The target is an HTH hxlR-type domain-containing protein from Ktedonobacterales.

Target sequence: MVTKKQRVEPIPTDCRTRRGLELIADRWTLLVIVALQQGTKRFSQIHAQIEGISKKMLIQTLRALERDGLVKRVVYPVVPPLVEYSLTTLGQTLIEPIWALRDWSEKYIEEVERIRAEYDQTGKNSLQEEILALVQKRANGADSSAEPEKE

Starting minibinder: QSFYEELLRYITEILSLYRRLKSTSDSKVKAELFEMIEDALFFLFDDFGDDFYYIFFYYINHHHHHDDFVDFFIFVYFFFFDDDDDDFDDDDD

The two are predicted to dock like this:
């Protein structure tokens, strides 16, 4: 009888999980997909909905999404041309994973930020620097504290 | 029509929209005009690239005695400059 041993699989550069994560790793990609969940939109409507995105970054994000078949771009022949963006059927499949991420964010992001603030406030670098400076002064022997103290 | 004539027609229409934007007082109409202008400038930048930029300067130089063209040029210039919260790097490759 042959038994299979379960092995820990590495995460190689070209595995399907890594390729999928790299596709959506950019925060602007996720926000553009969310913006288009509501339906077809023009560039200006997407740009207005995503506060803080630059026009250049939105252009690049939309191009990448179109290249990957997640977004459809339609140009209507008027002057000047009207351009509309929408999710493709494939693009819509990302909505459920993104909602799961949003749900996690709504539950836990404030706790993450609190822990980060506590980490930063313990001042590990600044306290460590003060301790090291004090140790270095004692190693030098005579701390000539010639700072003028008004006597 | 030549590539240049087509691009010039687009710029002329956008300028017409910009003039309407400046002359209207209704905030809803202003917002709609602004969106139309922004979408059209995006199309020109995305599809015409450097040729848009060259033709745009050519157009402005031929109307230098009109102050609203200076305002329009400044408006278009700031449309293409976006330095807010962009994670853009020079060596992002």
């Amino acid at each position: 009888m042959v038994t299979k041993k379960q092995r820990v699989e590495p995460i190689p550069t070209d595995c399907r999980t890594r390729r999928g994560l790299e596709l959506i790793a950019d925060r602007w990609t996720l926000l553009v997909i969310v913006a288009l969940q509501q339906g077809t939109k023009r560039f200006s409507q997407i740009h207005a909905q995503i506060e803080g995105i630059s026009k250049k970054m939105l252009i690049q994000t939309l191009r990448a999404l179109e290249r990957d078949g997640l977004v459809k771009r339609v140009v209507y022949p008027v002057v000047p041309p009207l351009v509309e963006y929408s999710l493709t059927t494939l693009g819509q499949t990302l909505i459920e994973p993104i909602w799961a991420l949003r749900d996690w964010s709504e539950k836990y992001i404030e706790e993450v930020e609190r822990i980060r603030a506590e980490y930063d406030q313990t001042g590990k670098n600044s306290l460590q620097e003060e301790i090291l400076a004090l140790v270095q002064k004692r190693a030098n022997g005579a701390d000539s504290s010639a700072e003028p103290e008004k006597e | 029509q030549s590539f240049y004539e087509e691009l010039l027609r687009y710029i002329t229409e956008i300028l017409s929209l910009y003039r309407r934007l400046k002359s209207t007082s209704d905030s809803k109409v202003k917002a709609e005009l602004f969106e139309m202008i922004e979408d059209a400038l995006f199309f020109l930048f995305d599809d015409f690239g450097d040729d848009f930029y060259y033709i745009f300067f050519y157009y402005i130089n031929h109307h230098h005695h009109h102050d609203d063209f200076v305002d329009f040029f400044i408006f278009v210039y700031f449309f293409f400059f976006d330095d807010d919260d962009d994670d853009f790097d020079d060596d992002d490759d």

All structures and binding effects described here are computed predictions, not laboratory measurements.

The first mutant is p.Phe79Leu/p.Asp87Glu, in the binder's helix 4 and a loop. The starting design has no reliable placement on the target, so neither old residue has known contacts. Basically, the pair moves predicted binding almost nowhere, and the start remains the current lead. Leu79 rests against target Lys55, while Glu87 finds no lasting partner.

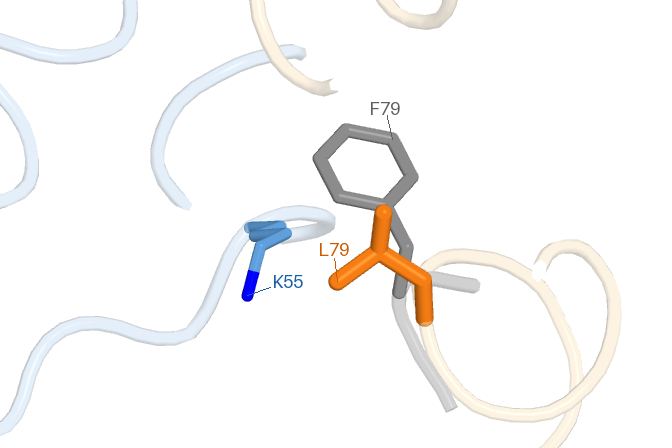
The p.Phe79Leu change near target Lys55, with the old side chain gray, the new one orange and target residues blue. Only one of the repeated predictions is pictured each time, with dashes for its possible hydrogen bonds; a bond that most other predictions lack is treated as absent in the text.

Next, p.Asp39Val/p.Phe42Arg alters two helix 2 residues, also without known contacts. It is expected to weaken binding. The binder is still not reliably placed, so contacts offer no explanation.

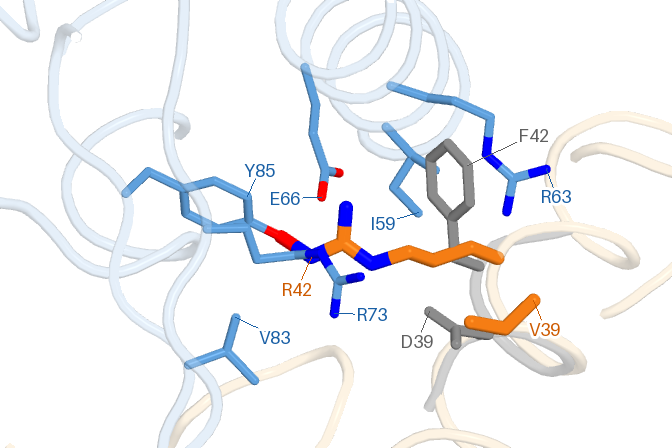
The p.Asp39Val/p.Phe42Arg changes, with the old binder laid onto the new pose, near target Ile59, Arg63, Glu66 and Arg73.

In helix 1, p.Glu13Gln neutralizes an acid with no assigned partner. The prediction is about level with the current lead, which stays. Placement remains uncertain.

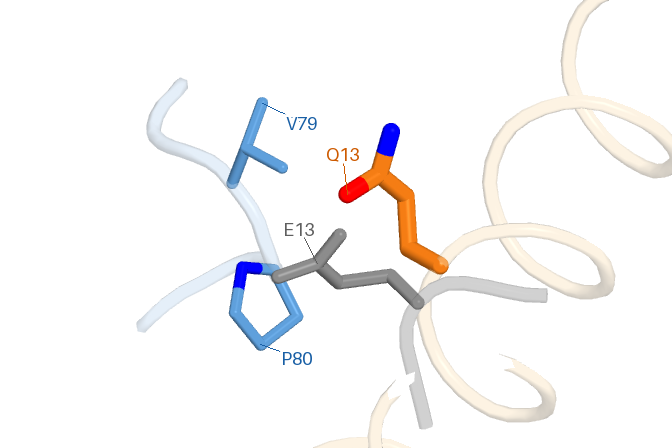
The p.Glu13Gln change near target Val79 and Pro80.

With p.Asp46Tyr, a helix 2 acid without known contacts becomes aromatic. Predicted binding is improved, and this becomes the current lead. The binder now docks, with Tyr46 lying against target Arg63 and Arg73 and making a backbone hydrogen bond to Arg63 and a hydrogen bond to Glu66. The ring probably suits the long arginine side chains, and its hydroxyl can donate to a glutamate that aspartate would repel.

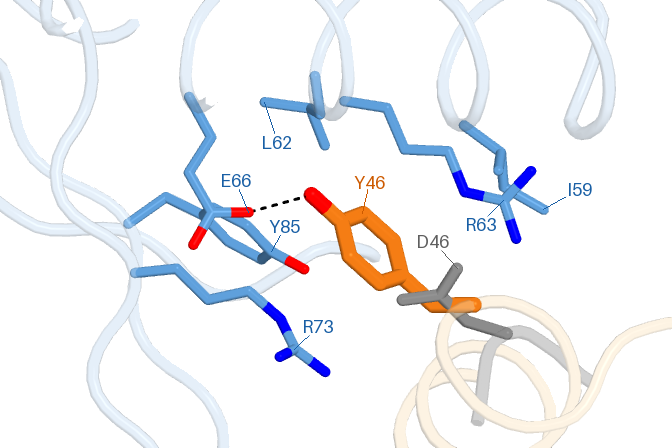
The p.Asp46Tyr change near target Arg63, Glu66 and Arg73.

The mutant p.Tyr10Leu/p.Tyr46Leu replaces that tyrosine and another in helix 1, which touches target Val79 and Pro81. Basically, it pushes predicted binding sharply downward, and reliable docking is lost. Leucine lacks both ring and hydroxyl, a likely cost at position 46, though either change may contribute.

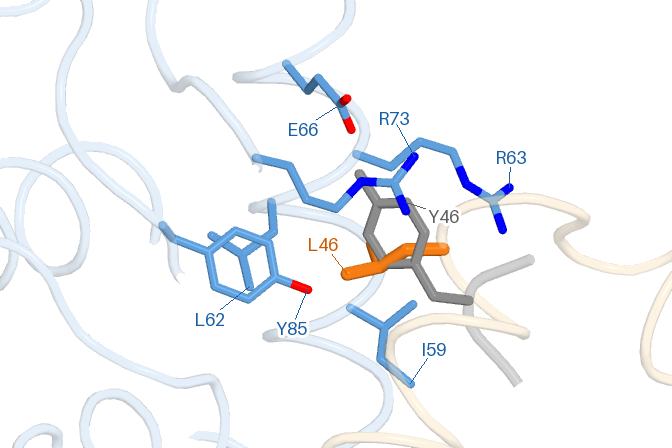
The p.Tyr46Leu change near target Arg63, Glu66 and Arg73.

Now take p.Glu38Met/p.Asp39Val in helix 2. Binder Glu38 sits against target Phe43 and Ser44, while Asp39 forms a salt bridge with target Arg42 and hydrogen bonds to Ser44's side chain and backbone. The pair is expected to weaken binding greatly. No dependable pose remains, plausibly in part because valine cannot make aspartate's polar bonds.

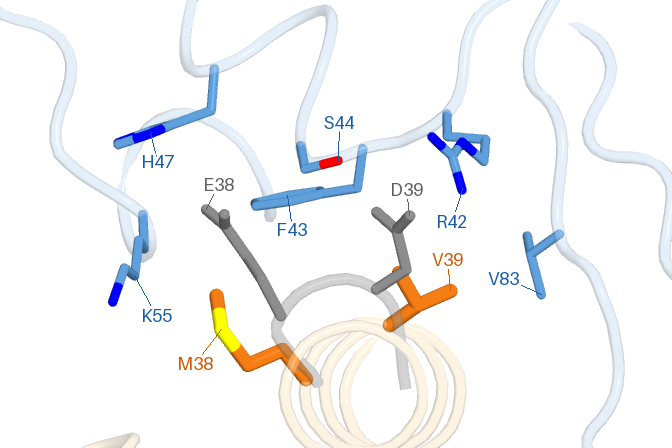
The p.Glu38Met/p.Asp39Val changes near target Arg42, Phe43 and Ser44.

In p.Phe3Gln, a helix 1 residue with no stable target contact turns polar. The computed verdict is essentially unchanged, so the current lead stays. Gln3 also finds no partner, suggesting a position outside the interface, although binder Asp83 stops nestling against target Lys55.

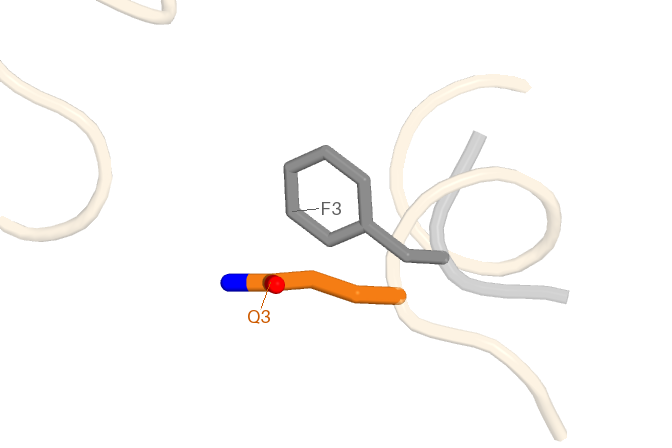
The p.Phe3Gln change, with no target residue close enough to draw.

The mutant p.Phe43Val/p.Phe79Pro replaces two binder rings: Phe43, against target Val75, Pro81 and Val83, and Phe79, against target Lys55. Modelled binding is impaired, and the pose becomes uncertain. Valine may be too short for the hydrophobic patch, and proline may distort helix 4.

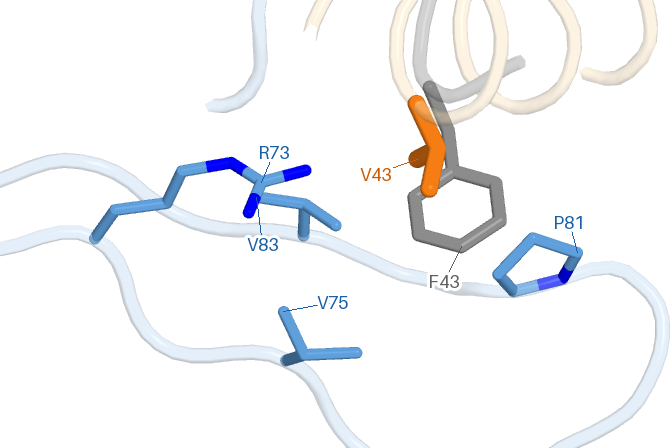
The binder's p.Phe43Val change near target Val75, Pro81 and Val83.

Along helix 2, p.Asp39Ser/p.Phe43Tyr/p.Tyr46Phe alters the residues that meet target Arg42, the Val75 patch and Glu66, respectively. Basically, it drives predicted binding far downward, leaving no trustworthy pose. A lost salt bridge, a hydroxyl added to a nonpolar contact and another removed beside target Glu66 could each be responsible.

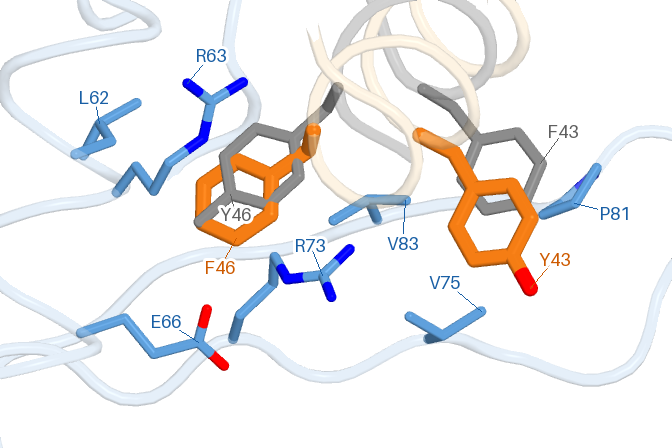
The binder's p.Phe43Tyr/p.Tyr46Phe changes near target Arg63, Glu66, Val75 and Val83.

The single change p.Glu38Lys reverses the charge beside target Phe43 and Ser44. It is expected to weaken binding. Docking becomes unreliable, perhaps because lysine is repelled by nearby target Lys55.

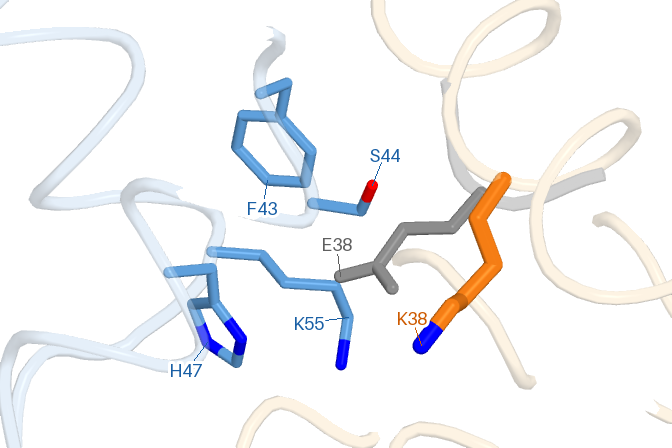
The p.Glu38Lys change near target Phe43, Ser44, His47 and Lys55.

With p.Glu38Met/p.Phe42Tyr, the same glutamate changes alongside binder Phe42, which lies among target Phe43, Ile59, Leu62 and Tyr85. The prediction is weaker binding than the current lead's, with no settled pose. A hydroxyl may fit poorly in this largely nonpolar pocket, but losing the acid could matter too.

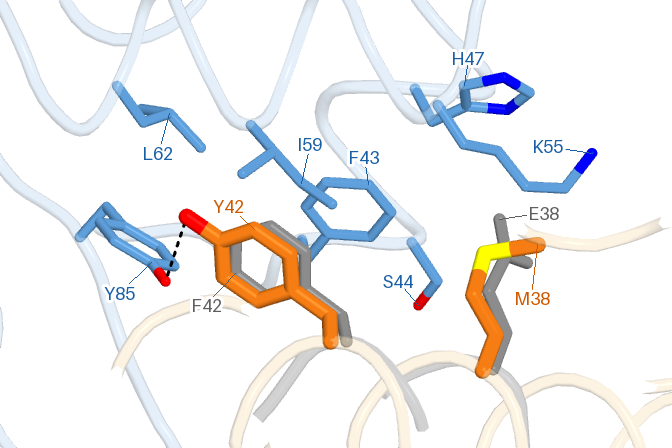
The p.Glu38Met/p.Phe42Tyr changes near target Phe43, Ser44, Ile59 and Tyr85.

The mutant p.Glu13Gln/p.Arg20Glu/p.Met36Arg spans helices 1 and 2. Of the old residues, only Glu13 consistently touches the target, at Val79 and Pro80. Predicted binding is improved, and all three changes join the current lead. Gln13 keeps those contacts, Glu20 has none, and Arg36 leans on target Pro80 and hydrogen bonds to its backbone. Binder Ile14 also reaches Pro80 and binder Glu35 gains a hydrogen bond to target Ser44, while binder Tyr10 leaves target Val79. A closer fit around the proline loop may explain the gain. The earlier neutral result for p.Glu13Gln came in an undocked design, so it cannot settle which change matters here.

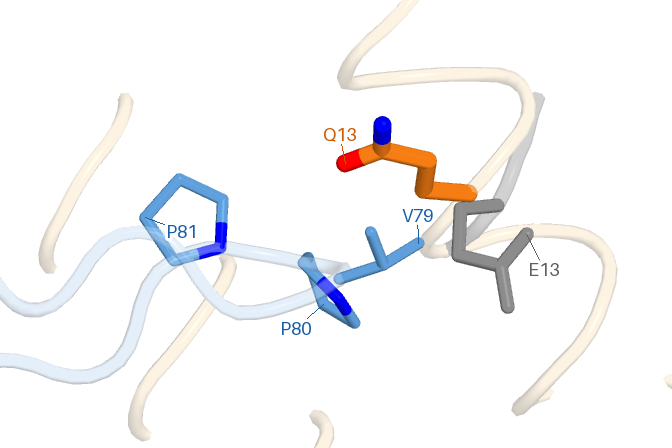
The p.Glu13Gln change near target Val79, Pro80 and Pro81.

Next comes p.Asp47Gln/p.Asp83Ile. Binder Asp47 forms a salt bridge with target Arg73. Asp83, in a binder loop, forms one with target Lys55, hydrogen bonds to its backbone and touches Ser54. Basically, the pair pushes computed binding downward. Gln47 only grazes target Arg63 and Arg73, and Ile83 lies against target Lys55 and Lys56. Nonpolar contact seems a poor substitute for charge pairing on this basic surface.

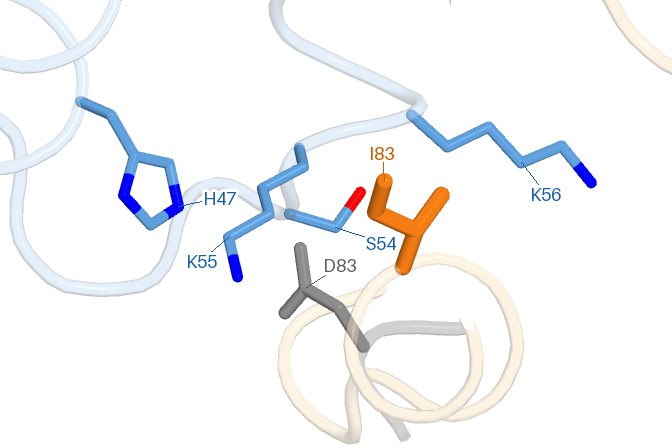
The p.Asp83Ile change near target Ser54, Lys55 and Lys56.

In p.Ala40Lys/p.Phe79Tyr, the old binder residues touch target Pro80 and Lys55, respectively. The pair is expected to weaken binding severely, and no reliable placement survives. Lysine may be too bulky where alanine meets the proline, though the tyrosine's share is unknown.

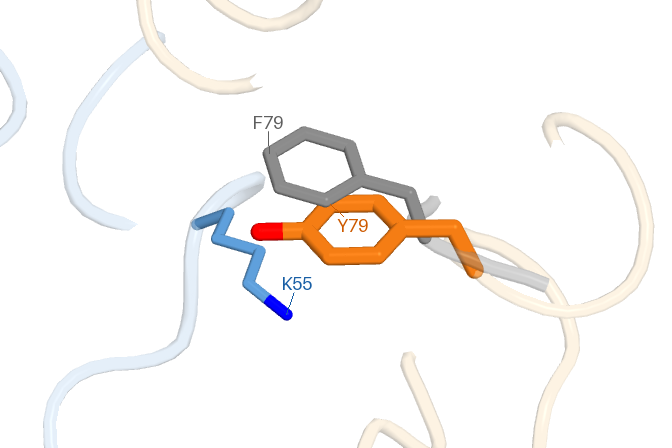
The p.Phe79Tyr change near target Lys55.

The mutant p.Glu35Arg/p.Phe79Trp changes that same ring beside target Lys55, plus a helix 2 acid that pairs with target Arg42 and hydrogen bonds to Ser44. The prediction is stronger binding than the current lead's, and both changes are kept. Arg35 merely brushes target Ser44, but Trp79 spans target Phe43 and Lys55, with a backbone hydrogen bond to the lysine. Binder Phe42 and Phe80 gain contacts with target Leu58 and Lys56, respectively, and binder Tyr46 bonds to the backbone of target Arg63, while binder Arg36 releases target Pro80. The broader ring plausibly outweighs the lost polar bonds, although neither change is tested alone.

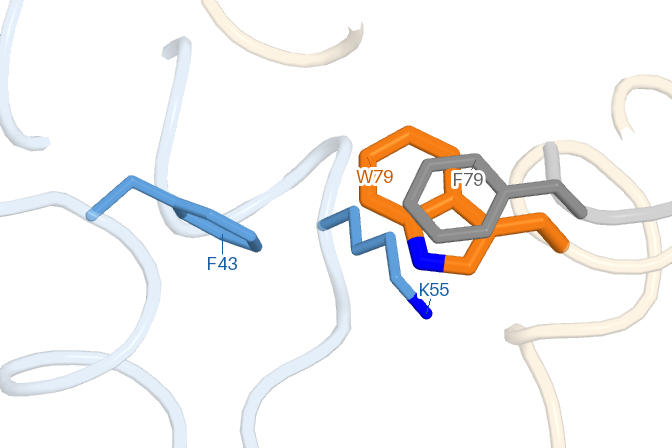
The p.Phe79Trp change near target Phe43 and Lys55.

Consider p.Phe42Ala/p.Phe81Tyr. Binder Phe42 now contacts target Phe43, Leu58, Ile59 and Leu62, while Phe81 in helix 4 has no regular partner. Modelled binding is improved, making this the current lead. Ala42 retains only target Phe43, and Tyr81 just reaches target Lys56. Binder Glu38 leaves target Phe43, and binder Tyr46 loses its newly gained bond to the target backbone. These contacts do not explain the gain; relief of crowding is one possibility.

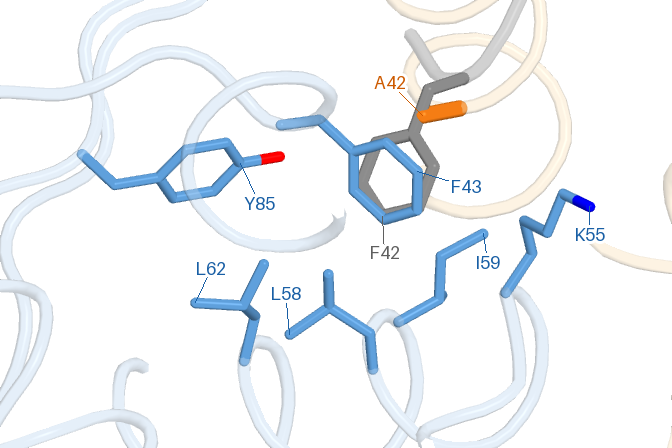
The p.Phe42Ala change near target Phe43, Leu58, Ile59 and Leu62.

That mutant is the best overall, with a confidently modelled interface and far better predicted binding than the start. It carries p.Glu13Gln/p.Arg20Glu/p.Glu35Arg/p.Met36Arg/p.Phe42Ala/p.Asp46Tyr/p.Phe79Trp/p.Phe81Tyr.

Final sequence: QSFYEELLRYITQILSLYRELKSTSDSKVKAELFRRIEDALAFLFYDFGDDFYYIFFYYINHHHHHDDFVDFFIFVYFWFYDDDDDDFDDDDD

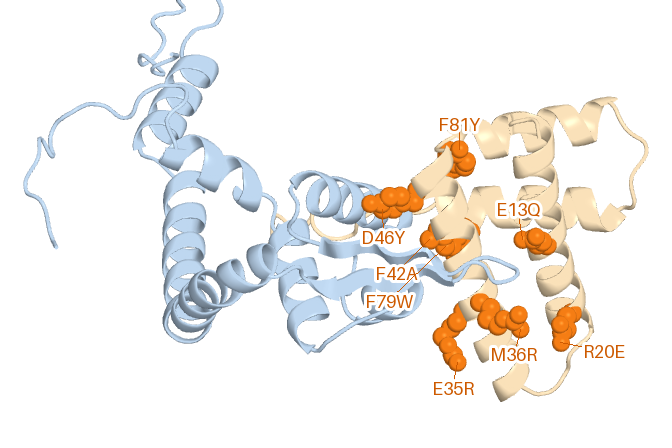
The final complex, with the target pale blue, the binder pale orange and side chains that differ from the start as orange spheres.

The predictions favor an interface built on binder helix 2. Tyrosine at 46, facing target Arg63, Glu66 and Arg73, is the only gain traced to a single change. Combined changes support aspartate at 39 and 47 for target Arg42 and Arg73, phenylalanine at 43 for the target's Val75 patch, and small alanines at 40 and 42. Around this core, the favored design sets Tyr10 and Gln13 against the target's proline loop, Trp79 across target Phe43 and Lys55, and the loop acids Asp83 and Asp87 opposite target Lys55 and Arg27.

The predictions disfavor lysine at binder position 38. With less certainty about individual causes, they also argue against removing the acids at 39, 47 and 83, and against leucine or phenylalanine at 46, valine or tyrosine at 43, lysine at 40, arginine or tyrosine at 42, and proline or tyrosine at 79.